Nanobody recognition of a sigma-70 region 4 type 2 domain protein

The target was an RNA polymerase sigma factor 70 region 4 type 2 domain-containing protein from unclassified Chloroflexota; its partner was a nanobody. Residues are numbered sequentially along each chain as shown.

Target sequence: MSAYVREAYRLTDRDLVRAAQAGDEHALDALLRALADELLPLASALAGASADADVLVGDTLSRVYERLTDLREPGAASGWARRVLVRRFIDGRRWSLRRPTYRLDAVTVAAELGTRPELIDLRDAVRDLRREDRALLVLHYWQGLSIAECARELGVPDGTAKSRLAKALERLRRRLGEADR

Starting nanobody sequence: DVQLVESGGGLVQPGGSLRLSCAASGRTFVTYVMGWFRQAPGKEREFVVAISLTTTYNDAVSLEGRFTISRDNAKNTVYLQINSLRPEDTAVYYCASGFIGRIRRPGVPGEYQYWGQGTLVTVSS

The predicted pose of the binder on its target:
């Protein structure tokens, strides 16, 4: 994917965030819409099923809405929202009550997300990991946090975060190597 | 506040098709789950179909795939396409919505925060 796509993907900017913080309803709608678009691929990778991903994004947007005025650096809105999403996913309690009988077609939803082949393989492998392991991968590789920062976000000792990440990567390597075979 | 206005109901013959519309006004439309429910005379309100960010929900077995929801974000409108209409589809059809972070069970009416006035669909032989 080209640099043009990444630049277009940066729809959340400082002026939009400031206006939303000041109570501009159009700015708030635009911000939440941009965050939803940004968060959906990550939520899909974490949650697996599309309905669970939608609920996780919605739960995250609810937290962003409640806490937006507490955000001191408007330019950090995207990173902050992604961290909220990961924390909500690890908690698991609010979105796990979904009823499976209401799903229509997971295949159709996956096609609508426009998934690239390498993201599908990685998404499947990541889905099979424990919640804590998935969260570590997202925080470290997608959010760019150091292992120490991941430990603080997860509320565990540094050594625990390091060992969990190593084990998660080993599991991923095995699954992706097996799938290639 | 979100306000919902249904339209498109009316009298139709069995086997026909009908498209209901629900125009939504208010903030953050894209972040709401939109659902259709119906209530036949003497019966409890029942779930038909709902749509969230990327997912549609229905009871395809009991409705036999005859009900399709779609969303037009530019018009803040959701549609319910009803095909192969039957007399038992006669009901008042209600549009409902709620913030996506609050709805865990899209088929449960009590989870939705806003409701339209309803539009009557009558299927006569």
């Amino acid at each position: 994917m080209s640099a043009y796509v990444r630049e277009a993907y940066r729809l959340t900017d400082r002026d939009l965030v400031r206006a939303a913080q000041a109570g501009d309803e159009h700015a708030l709608d635009a911000l939440l819409r941009a965050l939803a678009d940004e968060l959906l691929p990550l939520a899909s990778a974490l949650a697996g099923a599309s309905a669970d991903a939608d609920v996780l994004v919605g739960d995250t947007l609810s937290r962003v809405y409640e806490r937006l005025t507490d955000l001191r650096e408007p330019g950090a809105a995207s990173g902050w929202a992604r961290r909220v999403l990961v924390r909500r996913f690890i908690d698991g309690r609010r979105w796990s009550l979904r009823r499976p009988t209401y799903r229509l077609d997971a295949v159709t939803v996956a096609a609508e997300l426009g998934t690239r082949p390498e993201l599908i393989d990685l998404r499947d492998a990541v889905r099979d990991l424990r919640r804590e392991d998935r969260a570590l991968l997202v925080l470290h590789y997608w959010q760019g946090l150091s292992i120490a920062e991941c430990a603080r976000e997860l509320g565990v000792p540094d050594g625990t975060a390091k060992s969990r990440l190593a084990k998660a990567l080993e599991r991923l390597r095995r699954r992706l190597g097996e799938a290639d075979r | 506040d979100v306000q919902l206005v249904e339209s498109g109901g009316g009298l139709v013959q069995p086997g026909g098709s009908l498209r209901l519309s629900c125009a939504a006004s208010g903030r953050t439309f894209v972040t709401y789950v939109m659902g259709w429910f119906r209530q036949a005379p003497g019966k409890e309100r029942e779930f038909v179909v709902a749509i969230s960010l990327t997912t549609t929900y229905n009871d395809a077995v009991s409705l036999e795939g005859r009900f399709t929801i779609s969303r037009d974000n530019a018009k803040n409108t959701v549609y319910l396409q009803i095909n192969s209409l039957r007399p038992e589809d006669t009901a008042v059809y209600y549009c409902a919505s709620g913030f996506i972070g609050r709805i865990r069970r899209p088929g449960v009416p009590g989870e939705y925060q806003y409701w339209g006035q309803g539009t009557l669909v009558t299927v006569s032989s």

The structures are computed models, and every verdict on binding is likewise a calculation, drawn from how a structure prediction model scored the interface; nothing here was measured.

The first mutant carried arginine in place of Ile100, in the nanobody's third CDR loop. Predicted effect on affinity: detrimental. The incumbent, here the starting design, was kept. Ile100 had rested against the target's Asp54 and Gly58, whereas the arginine mutant gave no reliably placed interface. A charged side chain was probably a poor substitute for a nonpolar one here, even with an acid nearby.

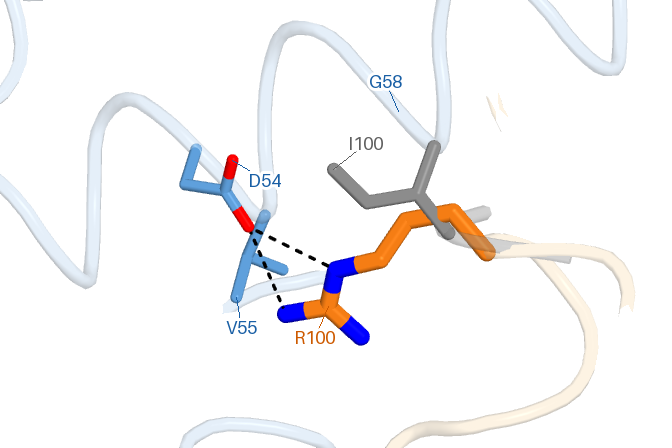
Arginine in place of Ile100 (new side chain orange, old one gray), near the target's Asp54, Val55 and Gly58 in blue. The close-ups each come from a single predicted structure, whose polar contacts are dashed; a bond that most other predictions lack is treated as absent in the text.

The next mutant combined asparagine in place of Thr55, in the second CDR loop, with glutamate in place of Gly107, in the third. With both, the nanobody was predicted to grip the target worse, and the incumbent stayed. Thr55 had hydrogen-bonded through its side chain to Ser50 and Asp54 of the target and lain against Ala51; Gly107 had only grazed Tyr102. The model could not place the altered interface with confidence, and the pair cannot be separated.

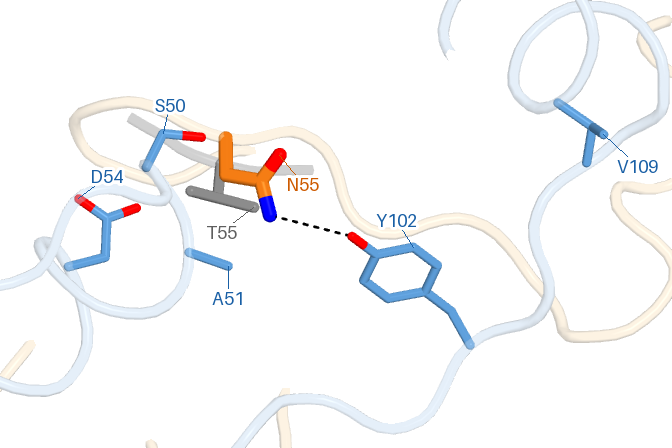
Asparagine in place of Thr55, with the target's Ser50, Ala51, Asp54, Tyr102 and Val109.

Isoleucine was then tried in place of Thr56, the neighboring residue in the second CDR loop. Recognition of the target was expected to continue unaltered, and the incumbent was retained. Thr56 had made only slight contact with the target's Leu104. In the mutant, the backbone of Ile56 hydrogen-bonded to that of the target's Val107, so the side chain itself probably mattered little.

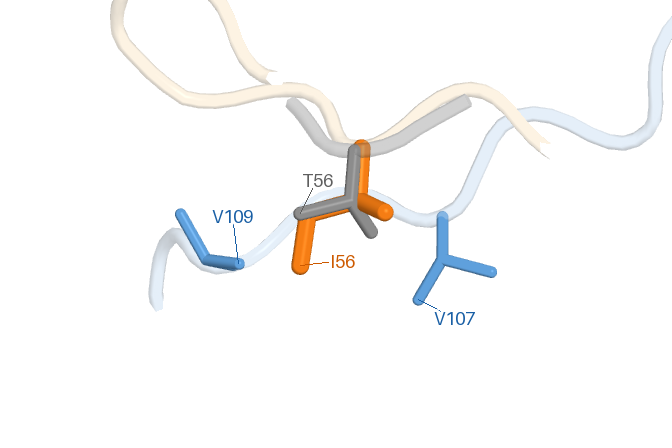
Isoleucine in place of Thr56, near the target's Val107 and Val109, with the old binder laid onto the new pose.

Another mutant had proline in place of Thr56 and tyrosine in place of Gly107. The predicted consequence was weakened binding, so neither substitution was carried forward. Both original residues had touched the target only lightly, at Leu104 and Tyr102 respectively, and the mutant's interface could not be modelled reliably. Proline's restricted backbone may have disturbed the loop, but tyrosine could equally have been responsible.

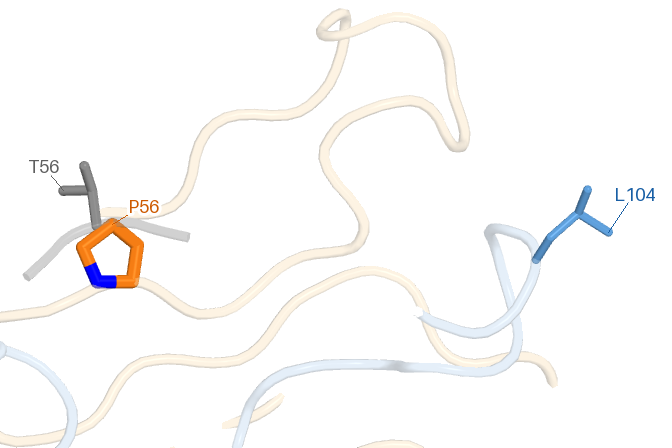
Proline in place of Thr56, near the target's Leu104.

Serine in place of Leu53, in the second CDR loop, came next. Predicted effect on affinity: none of note, and the incumbent stayed. Leu53 had lain against the target's Val57, while its backbone hydrogen-bonded to Asp54. Ser53 kept little more than a brush with Leu32, in a different pose. The contacts listed do not explain why so little was lost.

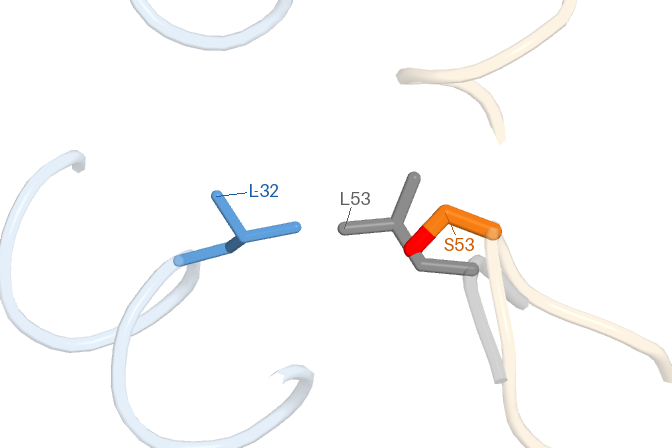
Serine in place of Leu53, near the target's Leu32, with the old binder laid onto the new pose.

The following mutant had leucine in place of Thr55. With it, the nanobody was predicted to grip the target worse, and the incumbent was kept. Thr55's side chain had hydrogen-bonded to Ser50 and Asp54 of the target; the model settled on no dependable arrangement for the leucine. Leucine's side chain cannot form hydrogen bonds, which probably accounts for the loss.

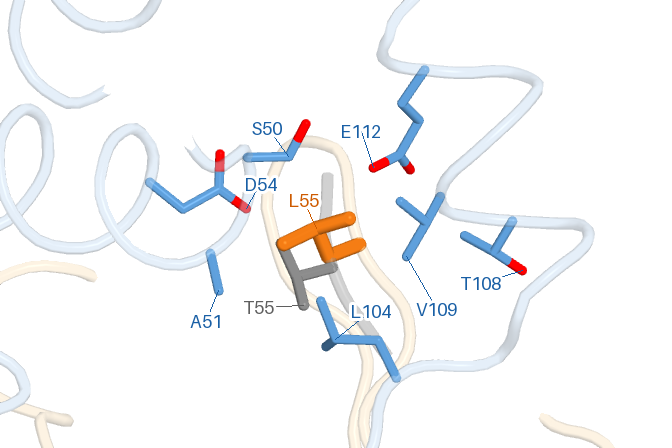
Leucine in place of Thr55, among target residues including Ser50, Ala51 and Asp54.

Proline in place of Ser52 and glutamate in place of Thr54, both in the second CDR loop, were made together. Recognition was expected to continue much as before, and the incumbent remained. Ser52 and Thr54 had each hydrogen-bonded to the target's Asp54. In a different pose, Pro52 lay against Asp54 and Leu97, and Glu54 formed a salt bridge with Arg33. That new charge pairing may have offset the lost hydrogen bonds.

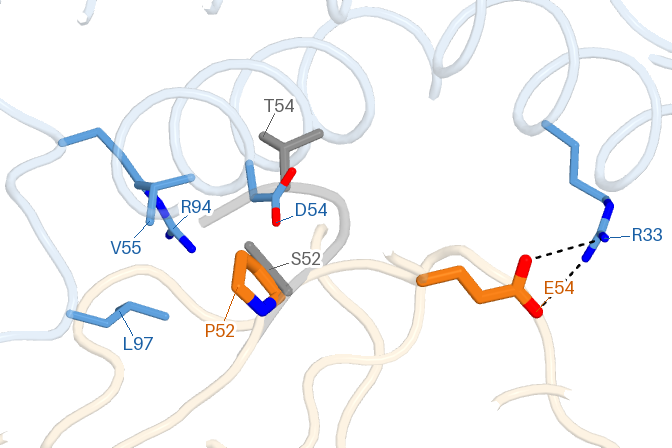
Glutamate in place of Thr54 and proline in place of Ser52, near the target's Arg33, Asp54 and Leu97, with the old binder laid onto the new pose.

Aspartate in place of Leu53 was tested next. The predicted consequence was greatly weakened binding, and the incumbent stayed. The leucine had covered the target's Val57 beside Asp54; with aspartate, no trustworthy interface emerged. A negative charge was probably unwelcome against a nonpolar residue and next to another acid.

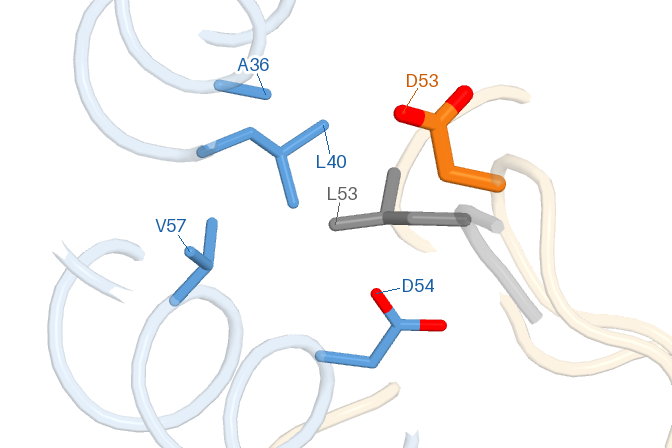
Aspartate in place of Leu53, laid onto the earlier design's pose, with the target's Ala36, Leu40, Asp54 and Val57.

Leucine in place of Thr54 followed. Predicted effect on affinity: detrimental, leaving the incumbent unchanged. Thr54 had rested on the target's Leu40 and hydrogen-bonded to Asp54 through both backbone and side chain. The mutant's interface was not confidently modelled. Leucine could have kept the nonpolar contact but not the side chain's hydrogen bond, a likely reason for the decline.

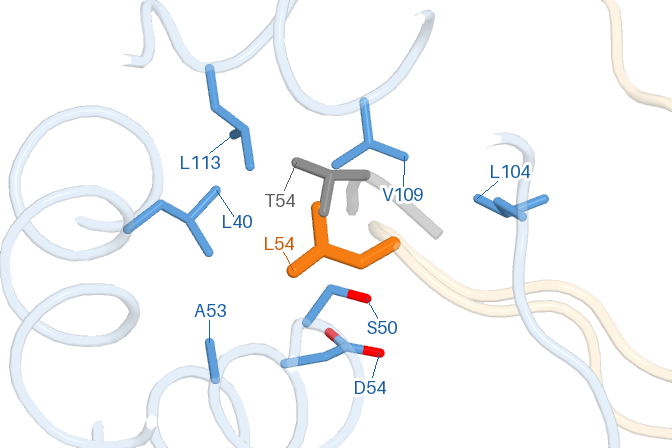
Leucine in place of Thr54, among target residues including Leu40 and Asp54.

Histidine then took the place of Phe99, in the third CDR loop. With it, the nanobody was predicted to grip the target better, and the mutant became the new incumbent. Phe99 had lain against the target's Leu61 and Ser62, yet His99 held no lasting contact. Elsewhere, Arg27 gained contact with Leu28 and Ile100 with Val55, while Thr28 lost Asp29. These modest exchanges do not clearly explain the gain.

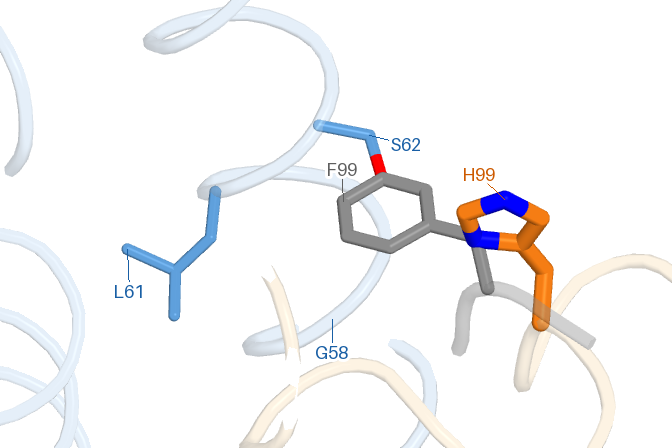
Histidine in place of Phe99, near the target's Gly58, Leu61 and Ser62.

With His99 in place, tyrosine was tried instead of Leu53. Recognition was expected to deteriorate severely, and the incumbent was retained. Leu53 now touched the target's Leu40, Asp54 and Val57, and its backbone still hydrogen-bonded to Asp54. No convincing placement was found for the tyrosine mutant. The larger, aromatic side chain probably did not fit the space that leucine had filled.

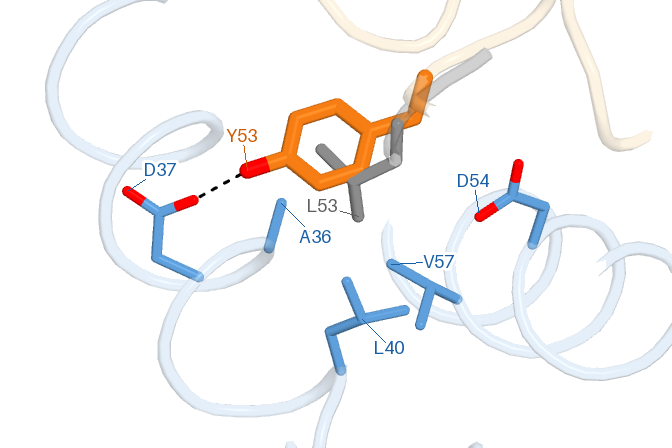
Tyrosine in place of Leu53, with the target's Ala36, Asp37, Leu40, Asp54 and Val57.

Glutamate in place of Ile103, in the third CDR loop, was next. The predicted consequence was weakened binding, and the incumbent stayed. Ile103 had made no lasting contact; Glu103 formed a salt bridge with the target's Arg98, and the nanobody's Arg104 formed one with Asp52. Meanwhile Leu53 lost Leu40, and Ile100 lost Val55 and Gly58. The new charge pairs probably did not repay those nonpolar losses.

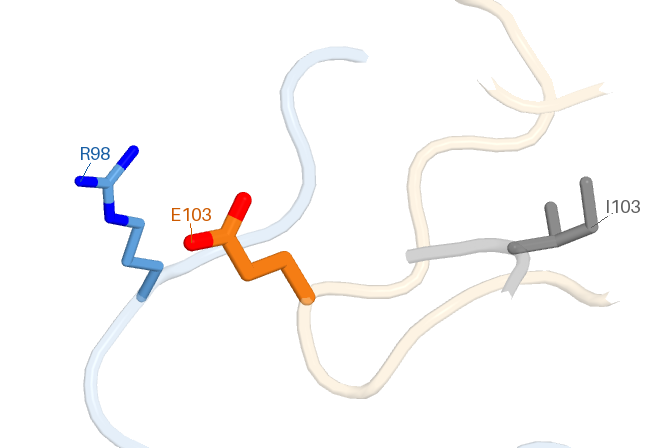
Glutamate in place of Ile103, near the target's Arg98, with the old binder laid onto the new pose.

Arginine was also tried in place of Leu53. Predicted effect on affinity: strongly detrimental, so the incumbent was kept. Leucine's contacts with the target's Leu40, Asp54 and Val57 gave way to an interface the model could not resolve. The nearby acid did not rescue the mutant, perhaps because a long, charged side chain suited the nonpolar surroundings badly.

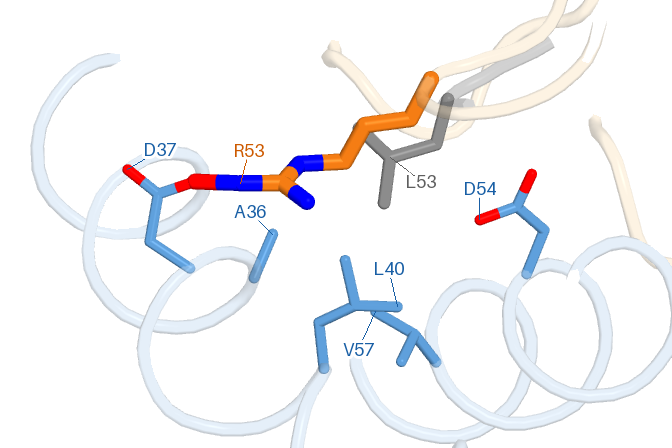
Arginine in place of Leu53, with the target's Ala36, Asp37, Leu40, Asp54 and Val57.

Tyrosine in place of Ile100 followed. With it, the nanobody was predicted to grip the target about the same, and the incumbent remained. Ile100 had touched the target's Asp54, Val55 and Gly58; in a shifted pose, Tyr100 touched Val55, Gly58 and Leu97. Tyr57 also reached Leu97, but Arg27 lost Glu25 and Leu53 lost Leu40. Tyrosine's aromatic ring probably preserved enough of the nonpolar contact.

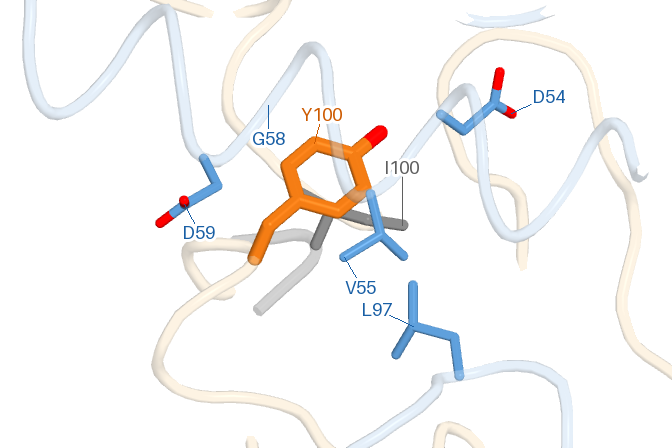
Tyrosine in place of Ile100, near the target's Asp54, Val55, Gly58, Asp59 and Leu97.

Leucine in place of Thr31, in the first CDR loop, was then examined. Recognition was expected to improve, and this mutant became the incumbent, carrying both His99 and Leu31. Threonine and leucine alike touched the target's Gly58 and Leu61. Asn73, in the framework, gained contact with Arg33, while Arg27 lost Leu28. Leucine's larger nonpolar side chain probably suited Leu61 better.

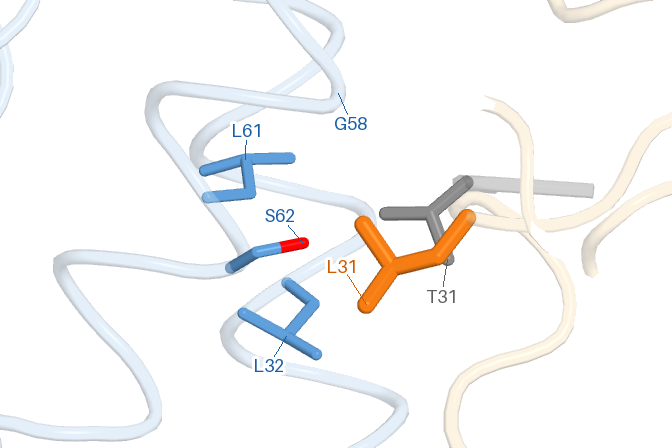
Leucine in place of Thr31, near the target's Leu32, Gly58, Leu61 and Ser62.

Isoleucine was next placed at position 55 instead of threonine. The predicted consequence was severely weakened binding, and the incumbent stayed. Thr55's hydrogen bonds to the target's Ser50, Ala51 and Asp54 disappeared, leaving Ile55 merely resting on Asp54 in a shifted pose. The neighboring Thr54 also lost its hydrogen bonds to Asp54. Isoleucine's lack of a hydrogen-bonding side chain probably contributed.

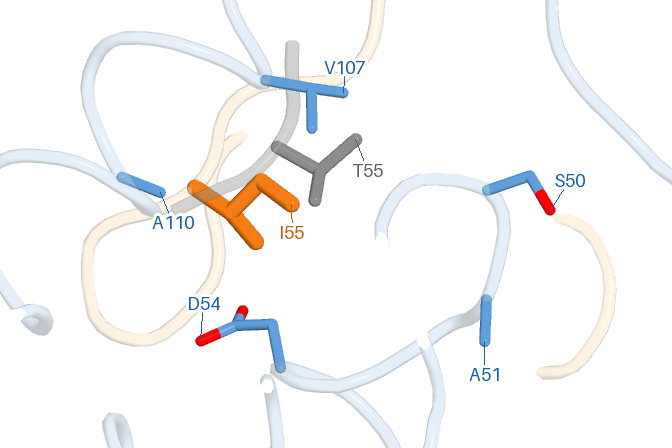
Isoleucine in place of Thr55, with the target's Ser50, Ala51, Asp54, Val107 and Ala110.

Aspartate in place of Arg27, in the first CDR loop, was tried after that. Predicted effect on affinity: detrimental, and the incumbent was retained. Arg27 had formed a salt bridge with the target's Glu25. Asp27 still touched Glu25, and Leu28 as well, but now set like charge against like. That repulsion probably outweighed new contacts elsewhere, from Phe47 to Leu104 and from the backbone of Gly101 to Arg98.

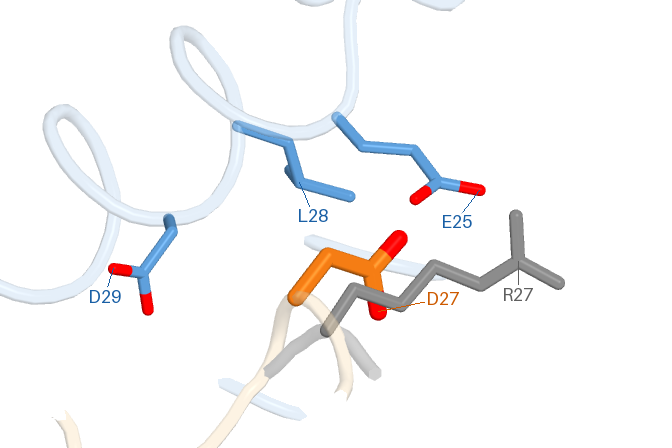
Aspartate in place of Arg27, near the target's Glu25, Leu28 and Asp29.

A further mutant had methionine in place of Gly101 and aspartate in place of Glu111, both in the third CDR loop. With the pair, the nanobody was predicted to grip the target better, and both substitutions were adopted. Gly101 had made no lasting contact, whereas Met101 lay against the target's Asp59 in a shifted pose. Position 111 had none before or after. Methionine's added reach may have helped, but the two were not tested apart.

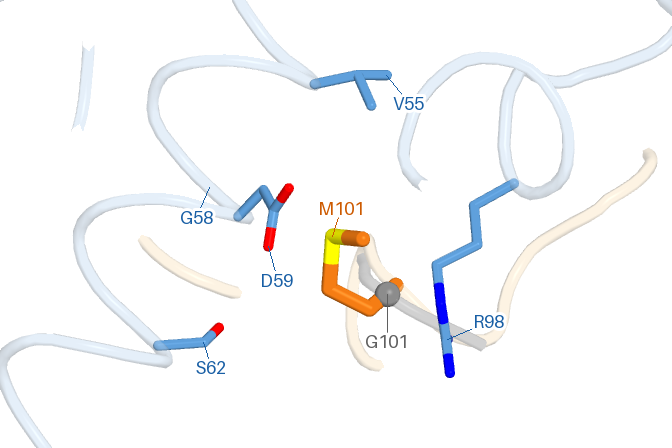
Methionine in place of Gly101, near the target's Val55, Gly58, Asp59, Ser62 and Arg98.

This mutant was the overall best, with Leu31, His99, Met101 and Asp111 together, and was predicted to bind far better than the starting design. In its confidently modelled interface, His99 hydrogen-bonded to the target's Ser62, and Arg27 to Tyr65.

Final nanobody sequence: DVQLVESGGGLVQPGGSLRLSCAASGRTFVLYVMGWFRQAPGKEREFVVAISLTTTYNDAVSLEGRFTISRDNAKNTVYLQINSLRPEDTAVYYCASGHIMRIRRPGVPGDYQYWGQGTLVTVSS

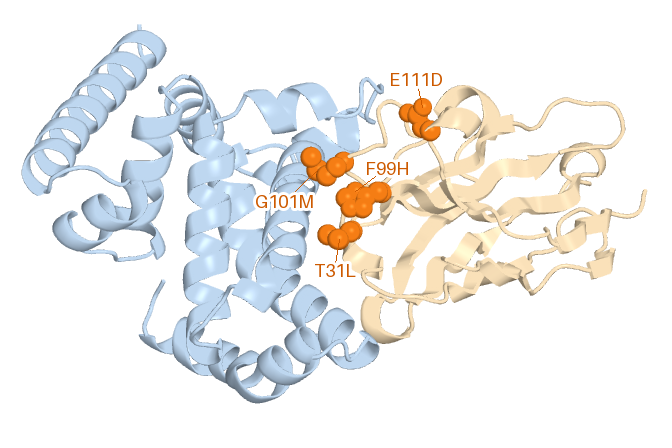
The whole final complex, target pale blue and nanobody pale orange, with the side chains that differ from the start as orange spheres.

For this target, the predictions favor a second CDR loop gathered around Asp54. Position 55 should keep threonine, whose side chain hydrogen-bonds there and at Ser50; leucine and isoleucine both fared worse, as did asparagine alongside a second change. Position 54 favors threonine over leucine, though glutamate was tolerated together with Pro52. Position 53 favors leucine against Leu40 and Val57: aspartate, arginine and tyrosine were all strongly disfavored, while serine passed only in a different pose. Position 56 tolerated isoleucine.

In the first loop, the predictions favor a basic residue at 27, facing Glu25, and leucine at 31, near Leu61. In the third, position 100 favors isoleucine or tyrosine over arginine, and position 99 favors histidine over phenylalanine, for reasons that remain unclear. Methionine at 101 is promising but unproven on its own. Above all, the predictions advise against acidic side chains at 27 and 53, against an acid at 103 despite its salt bridge, and against giving up the hydrogen bonds to Asp54 for purely nonpolar bulk.